# Nanobody replacements along a β-strand of bacterial acylphosphatase

A tryptophan on a β-strand is the most distinctive residue of this site on bacterial acylphosphatase, a small enzyme that hydrolyses acyl phosphates. It is the only aromatic side chain on a surface rich in charged residues, next to a helix that presents several alanines.

Target sequence: MTMQDHAAAATITVRGRVQGVGYRMFALRTARELGLVGTVRNEPDGRTVTIEVEGDRAAIETFAARCAQGPPRAHVEDCRIEWRTPTGQYRDFRIEV

Starting nanobody (VHH) sequence: QVQLVETGGGLVQPGGSLRLSCTASGFTISDYFMNWVRQAPGKGLEWLSSINQPLKMYLYADSVKGRFTISRDNAKNTLYLQMNSLQPDDTAVYFCAKSSGDEPSSGFDYWGQGTQVTVSS

Predicted complex (target, then binder):
Amino acid sequence: MTMQDHAAAATITVRGRVQGVGYRMFALRTARELGLVGTVRNEPDGRTVTIEVEGDRAAIETFAARCAQGPPRAHVEDCRIEWRTPTGQYRDFRIEV
Amino acid sequence: QVQLVETGGGLVQPGGSLRLSCTASGFTISDYFMNWVRQAPGKGLEWLSSINQPLKMYLYADSVKGRFTISRDNAKNTLYLQMNSLQPDDTAVYFCAKSSGDEPSSGFDYWGQGTQVTVSS
């Protein structure tokens, strides 16, 4: 198991004013542009968005940087990226409820 | 002149905690990706964690997520690594490093001499 695999995975946790501001659609569009698969969901606390993402490591790094900025109406307080082993379970990028 | 100086290493029992410090001079740590990297005996470099304050990004390798926390104190120009739940395979020399560009985890242009962490019963 190495961090050097071409296929990579991360859990990205974004906190701030990130719900109700178009964040999940922003994440979906950005992931698809970068060829990434996974999911995005709002957490019940009203201020957290959690993303599971798999794909090329460099693409995930680019995706994470964009997630830290967010869409225009968002105010991101922090963006935590935790690398993990890919599951291989995703075929596209989807919004979860 | 750029310098990075790591301190805080030592001998600790399994399950223990240590906090590493890295004091920078010659540049402002809050402007860059700052990293913690380690090298275990006989092994290559393993990236552990990165922080970039302007981008509000905190990154962790799978091997240390949930146990290690990266932070900084801008007034002291100092980077920290809080290490909890240490195990023998965390034994290594720990380095702080500055990324040369806008990328975490790689492309290090400056780093210190390291501080030894030994976890043994």
């Amino acid at each position: 198991m190495t961090m050097q695999d071409h296929a990579a995975a991360a859990t990205i946790t974004v906190r701030g004013r990130v719900q109700g501001v178009g964040y999940r659609m922003f994440a979906l569009r950005t992931a698809r542009e970068l060829g990434l698969v996974g999911t995005v969901r709002n957490e019940p606390d009203g201020r957290t968005v959690t993303i599971e993402v798999e794909g090329d490591r460099a693409a995930i790094e680019t995706f994470a940087a964009r997630c830290a900025q967010g869409p225009p109406r968002a105010h991101v307080e922090d963006c935590r990226i935790e690398w993990r082993t890919p599951t291989g379970q995703y075929r596209d990028f989807r919004i979860e409820v | 002149q750029v310098q990075l100086v790591e301190t805080g290493g030592g001998l600790v029992q399994p399950g223990g905690s240590l906090r590493l410090s890295c004091t920078a001079s010659g540049f402002t740590i809050s402007d860059y990706f700052m990293n913690w990297v380690r090298q275990a005996p006989g092994k290559g470099l393993e990236w552990l964690s990165s922080i970039n304050q302007p981008l509000k990004m905190y990154l962790y390798a799978d091997s240390v997520k949930g146990r290690f926390t990266i932070s900084r104190d801008n007034a002291k120009n100092t980077l920290y690594l809080q290490m909890n739940s240490l195990q023998p395979d965390d034994t290594a020399v720990y380095f702080c490093a500055k990324s040369s560009g806008d990328e975490p985890s790689s492309g290090f242009d400056y780093w210190g001499q390291g501080t030894q962490v030994t976890v043994s019963s």

Residues are numbered sequentially along each chain, not by an antibody scheme. Structures and outcomes alike were computed rather than measured, with the effect of each replacement inferred from the predicted interface.

In the starting design, CDR2 and the framework after it lay along the target strand, with binder K56, Y58, Y60 and D62 forming a ladder of backbone hydrogen bonds to target C79, I81 and W83. Binder M57 rested on the helix at target A64, A65 and A68, while binder W47 lay against target W83.

## 1. L to I at position 55

Binder L55, in CDR2, only grazed target A68 before it was replaced with its isomer isoleucine. The variant was a poorer predicted binder than the starting design and was dropped. It could not be placed reliably on the target, and so light an original contact did not explain the loss.

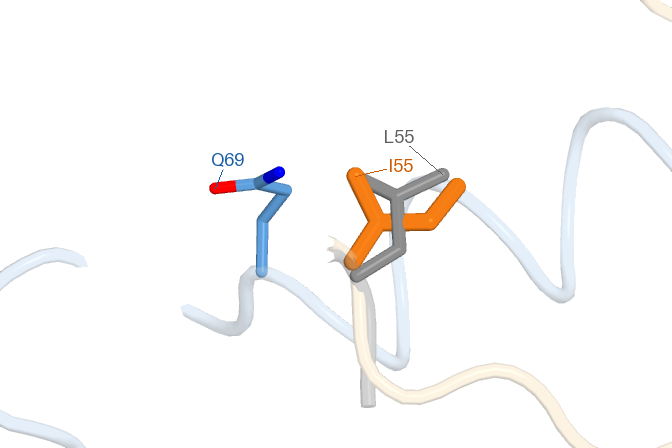
L to I at binder position 55, with the old side chain in gray, the new one in orange and target Q69 in blue. Only one of the repeated predictions is pictured each time, with dashes for its possible hydrogen bonds; the text goes by what most predictions agree on, which may be fewer bonds.

## 2. Y to V at position 58

Binder Y58, also in CDR2, lay against target D78 while its backbone hydrogen-bonded to target C79 and I81. Valine in its place scored below the starting design, so tyrosine stayed. No dependable binding arrangement emerged. Valine generally suits β-strands, but its short, nonpolar side chain probably had little to offer an aspartate.

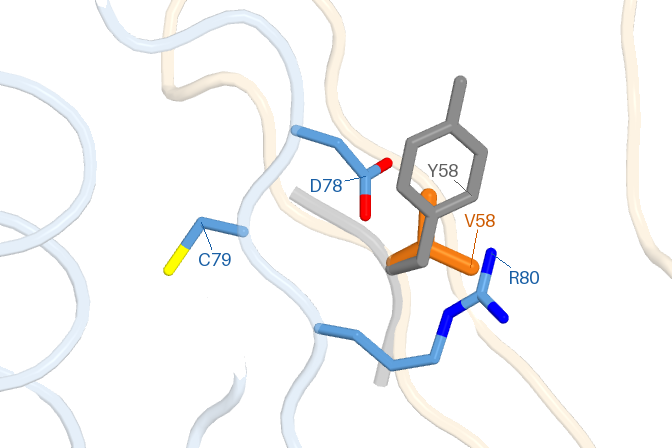
Y to V at binder position 58, with target D78, C79 and R80.

## 3. Y to W at position 58

The tyrosine against target D78 was next exchanged for the larger tryptophan. This was predicted to impair binding and was not kept. The nanobody's placement became uncertain, leaving no contacts to interpret, but extra aromatic surface was apparently no advantage on this charged stretch.

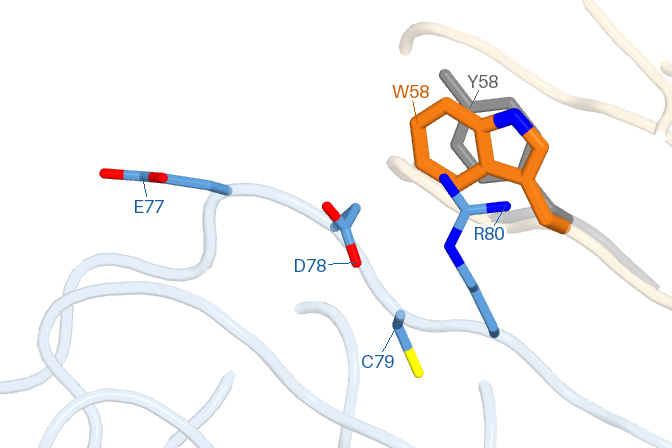
Y to W at binder position 58, beside target E77, D78, C79 and R80.

## 4. L to E at position 59

Binder L59, in CDR2, made a hydrophobic contact with target I81, and the replacement put a negative charge there. The result scored below the starting design and was set aside. No trustworthy complex was predicted. A carboxylate beside isoleucine would probably lose contact with water without gaining a polar partner.

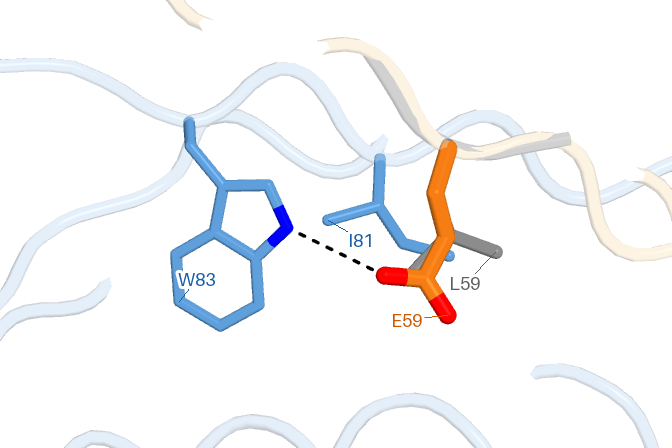
L to E at binder position 59, with target I81 and W83.

## 5. Y to F at position 58

Phenylalanine kept the ring of binder Y58, the residue against target D78, and removed only its hydroxyl. It made a poorer predicted binder, and the starting design remained the best design so far. The variant had no well-defined position on the target. The hydroxyl therefore seemed to matter, perhaps because a polar tip suited the charged surroundings.

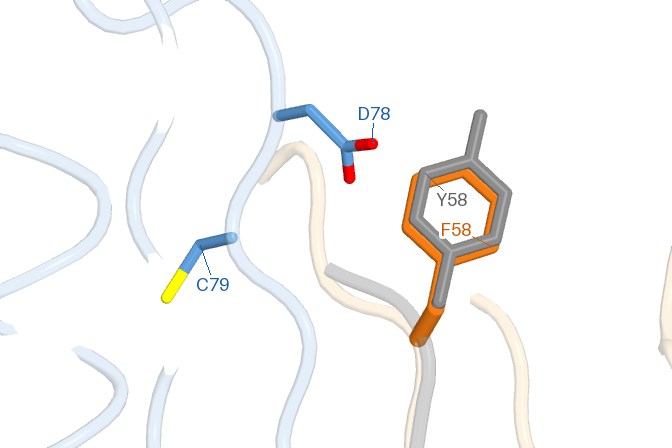
Y to F at binder position 58, next to target D78 and C79.

## 6. Y to R at position 58

Arginine replaced the tyrosine beside target D78 with a long, flexible, positively charged side chain. The replacement was predicted to improve binding and was carried forward. Binder R58 formed a salt bridge with target D78 and preserved the backbone hydrogen bonds to target C79 and I81. It also came close to the positive target R80, but attraction to the aspartate apparently outweighed that repulsion.

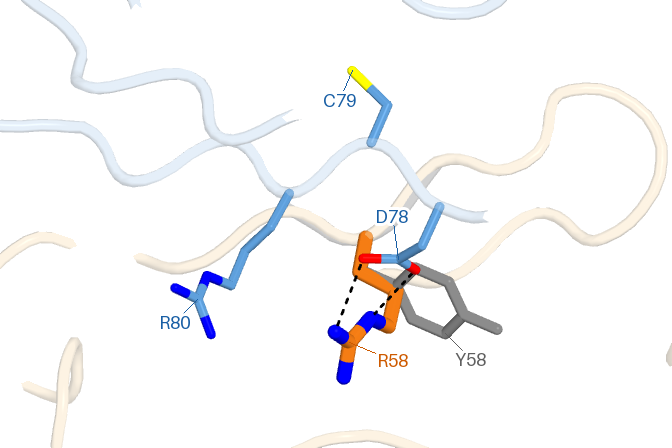
Y to R at binder position 58, with target D78, C79 and R80.

## 7. L to W at position 55

In the design carrying R58, tryptophan replaced binder L55, which still brushed target A68. The variant scored far below the best design so far and was discarded. Its binding geometry was unresolved. The bulky ring may have been hard to accommodate beside the helix, though no reliable structure showed this.

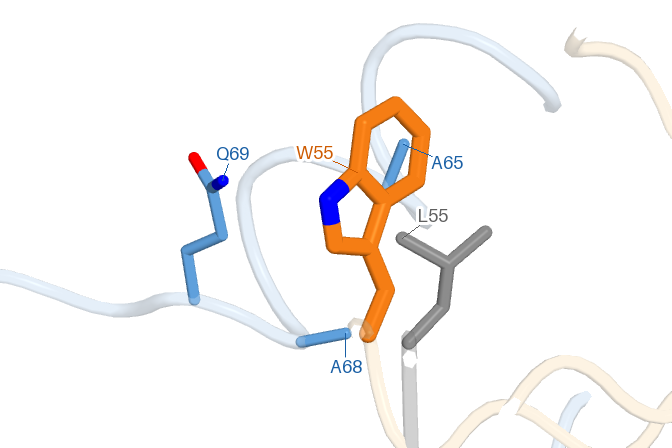
L to W at binder position 55, with target A65, A68 and Q69.

## 8. L to K at position 59

Lysine introduced a positive charge where binder L59 met target I81. This was a much poorer predicted binder than the best design so far, and leucine was retained. Again the nanobody could not be positioned with confidence. Since both charges had fared badly here, the likeliest cause was the loss of a hydrophobic partner for the isoleucine.

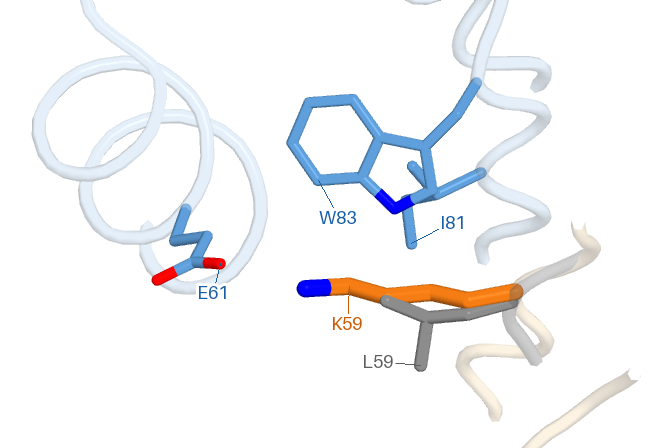
L to K at binder position 59, laid onto the earlier design's pose, with target E61, I81 and W83.

## 9. L to V at position 55

Binder L55, at the fringe of target A68, was shortened to valine. The replacement was predicted to impair binding severely and was rejected. It yielded no reliable complex. With smaller, larger and equal-sized side chains all below leucine, size alone could not be the reason, and leucine's shape may have suited the CDR2 loop.

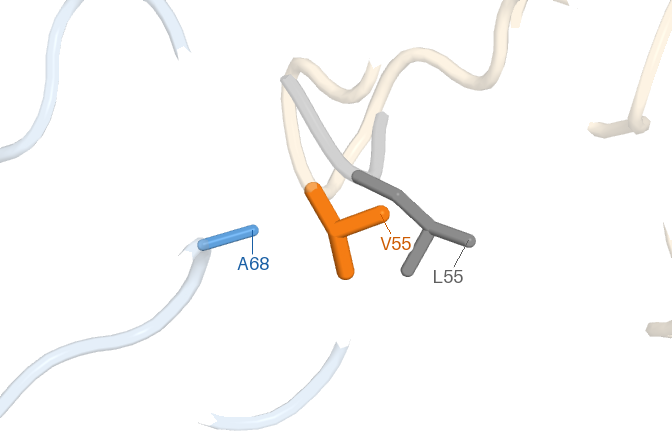
L to V at binder position 55, near target A68.

## 10. Q to E at position 53

Binder Q53, in CDR2, had no consistent contact with the target, and glutamate added a negative charge while keeping its shape. Predicted binding was essentially unchanged, so glutamine stayed. E53 found no lasting partner either, which probably explained the tolerance.

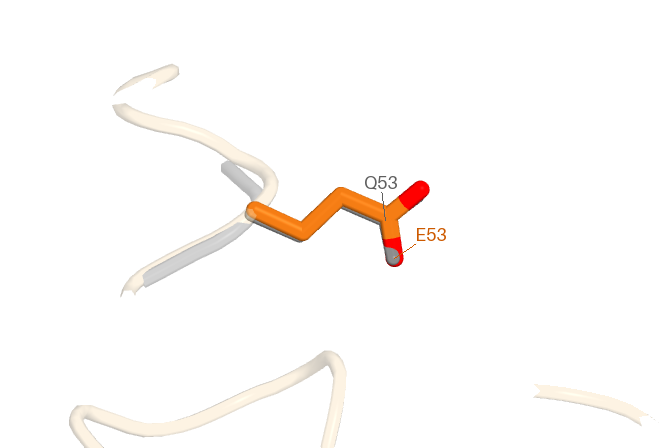
Q to E at binder position 53, with no target residue close enough to be drawn.

## 11. E to T at position 103

In CDR3, binder E103 made no steady contact with the target and was exchanged for the smaller, neutral threonine. The variant scored above the best design so far and took its place, now carrying R58 and T103. Threonine did not engage the target either, so contacts did not explain the gain. Removing a negative charge may have eased the approach to an acid-rich site, although adding one at position 53 had made little difference.

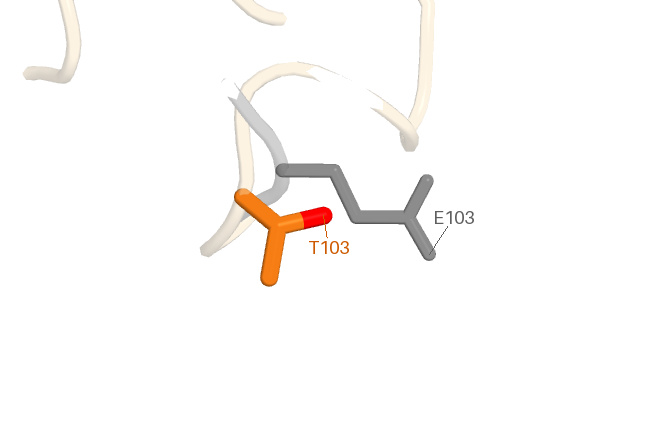
E to T at binder position 103, with no target residue near enough to show.

## 12. L to I at position 55

Isoleucine again replaced the leucine that skimmed target A68, this time alongside binder R58 and T103. It gave a poorer predicted binder than the best design so far and was not adopted. Here the complex could be interpreted, and I55 made glancing contacts with target A65, A68 and Q69. These evidently did not make up for losing leucine, perhaps because branching close to the backbone suited the loop less well.

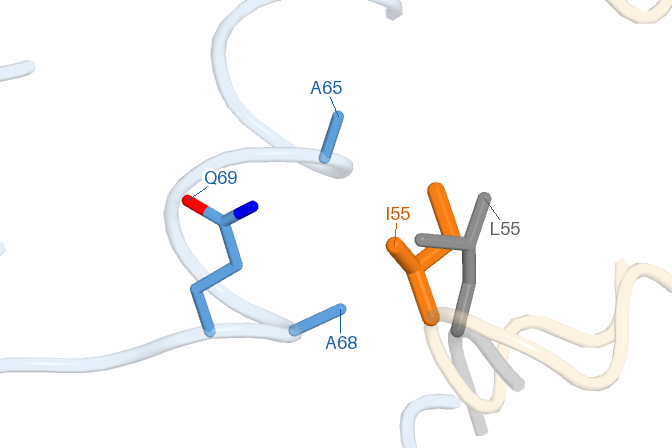
L to I at binder position 55, with target A65, A68 and Q69.

## 13. R to L at position 58

Leucine replaced binder R58, which was salt-bridged to target D78 and lay near the like charges of target R15 and R80. The variant scored far below the best design so far, and arginine stayed. L58 kept the backbone hydrogen bonds to target C79 and I81, and binder S105 gained a hydrogen bond to target E61. Neither that bond nor relief from repulsion appeared to compensate for the missing salt bridge.

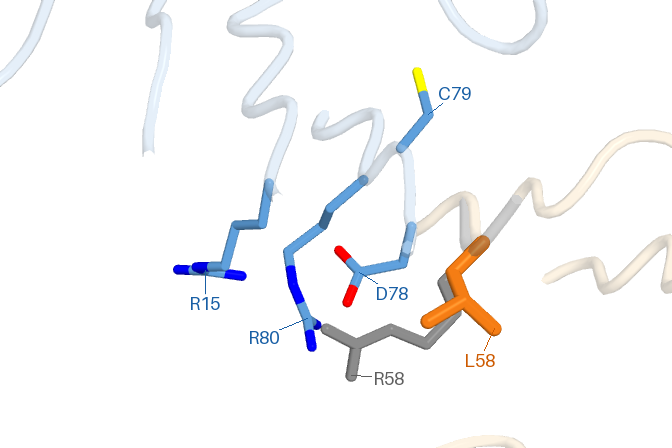
R to L at binder position 58, with target R15, D78, C79 and R80.

## 14. R to A at position 58

Alanine cut the arginine paired with target D78 back to a methyl group. This was predicted to impair binding and was not carried forward. The backbone bonds to target C79 and I81 survived, again pointing to the lost salt bridge as the cause. The drop was smaller than with leucine, possibly because alanine put less nonpolar bulk among the charges.

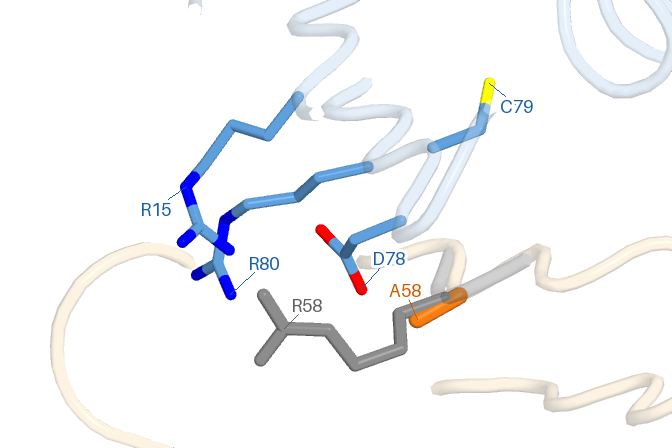
R to A at binder position 58, beside target R15, D78, C79 and R80.

## 15. L to F at position 55

Phenylalanine put a flat aromatic ring where binder L55 lightly touched target A68. It scored below the best design so far, so leucine remained. F55 settled against target Q69, and the hydrogen bond from binder S105 to target E61 appeared again. These added contacts did not account for the decline, which may instead have reflected a preference for leucine within the loop.

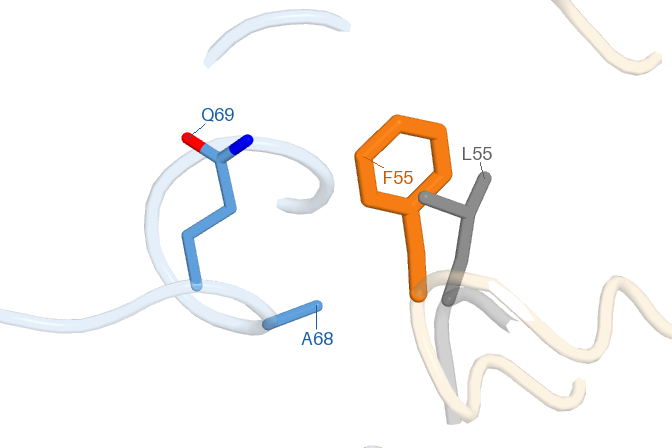
L to F at binder position 55, with target A68 and Q69.

## 16. P to K at position 54

Binder P54, a CDR2 residue without a persistent target contact, was replaced with lysine. The variant was a far better predicted binder and became the best design so far. K54 had no steady partner on the target either, so any explanation is indirect. Removing proline may have freed the backbone leading into the paired strand, or the positive charge may have complemented the acidic site from a distance. The trial did not separate these possibilities.

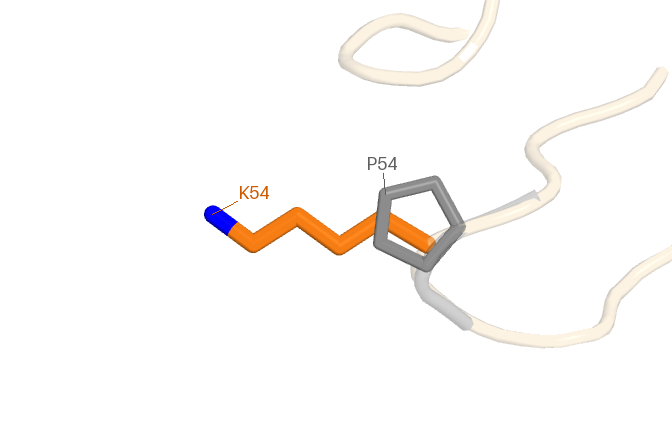
P to K at binder position 54, with no target residue close enough to appear.

## The best design overall

Final sequence: QVQLVETGGGLVQPGGSLRLSCTASGFTISDYFMNWVRQAPGKGLEWLSSINQKLKMRLYADSVKGRFTISRDNAKNTLYLQMNSLQPDDTAVYFCAKSSGDTPSSGFDYWGQGTQVTVSS

This design combined P to K at position 54, Y to R at position 58 and E to T at position 103. It scored far above the starting design, and its interface was predicted with confidence.

Besides the salt bridge, it had gained a hydrogen bond from binder K56 to the backbone of target V76, a contact between binder M57 and target I81, and the bond from binder S105 to target E61. That last bond had also appeared in poorer predicted binders, so it was no sign of improvement by itself. Binder D62 still touched target R84 but no longer bonded to the backbone of target W83.

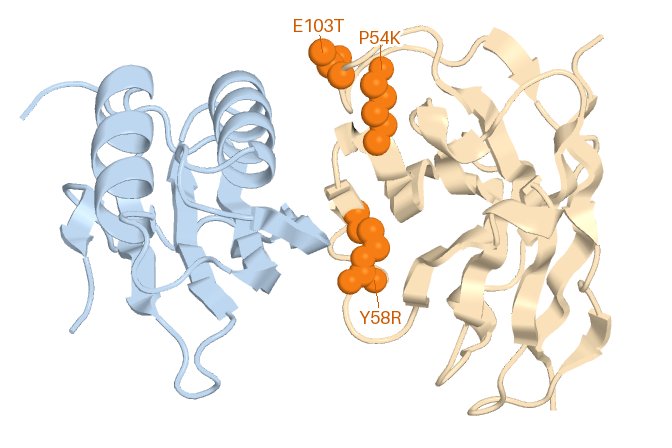
The whole final complex, with the target in pale blue, the binder in pale orange and the side chains that differ from the start as orange spheres.

## What this target wants from a binder

The predictions favored a binder that paired its backbone with target C79, I81 and W83 through positions 56, 58 and 60. Around that pairing, binder M57 covered the helix alanines, binder W47 met target W83, binder Y60 lay on target R80 and E82, and binder K65 also touched E82. These supporting side chains were never varied, so their importance was inferred from the structures alone.

Among the binder residues tested, the predictions favored arginine at position 58 to pair with target D78, hydrophobic leucine at 59 against target I81, and leucine at 55 despite its faint contact. Away from direct contact, they preferred lysine to proline at 54 and threonine to glutamate at 103. Every retained replacement made the binder more positive, but placement mattered, since neither lysine nor glutamate suited position 59. The predictions also argued against nonpolar or aromatic residues in place of R58, and against β-branched or aromatic residues at 55, even when they touched more of the helix.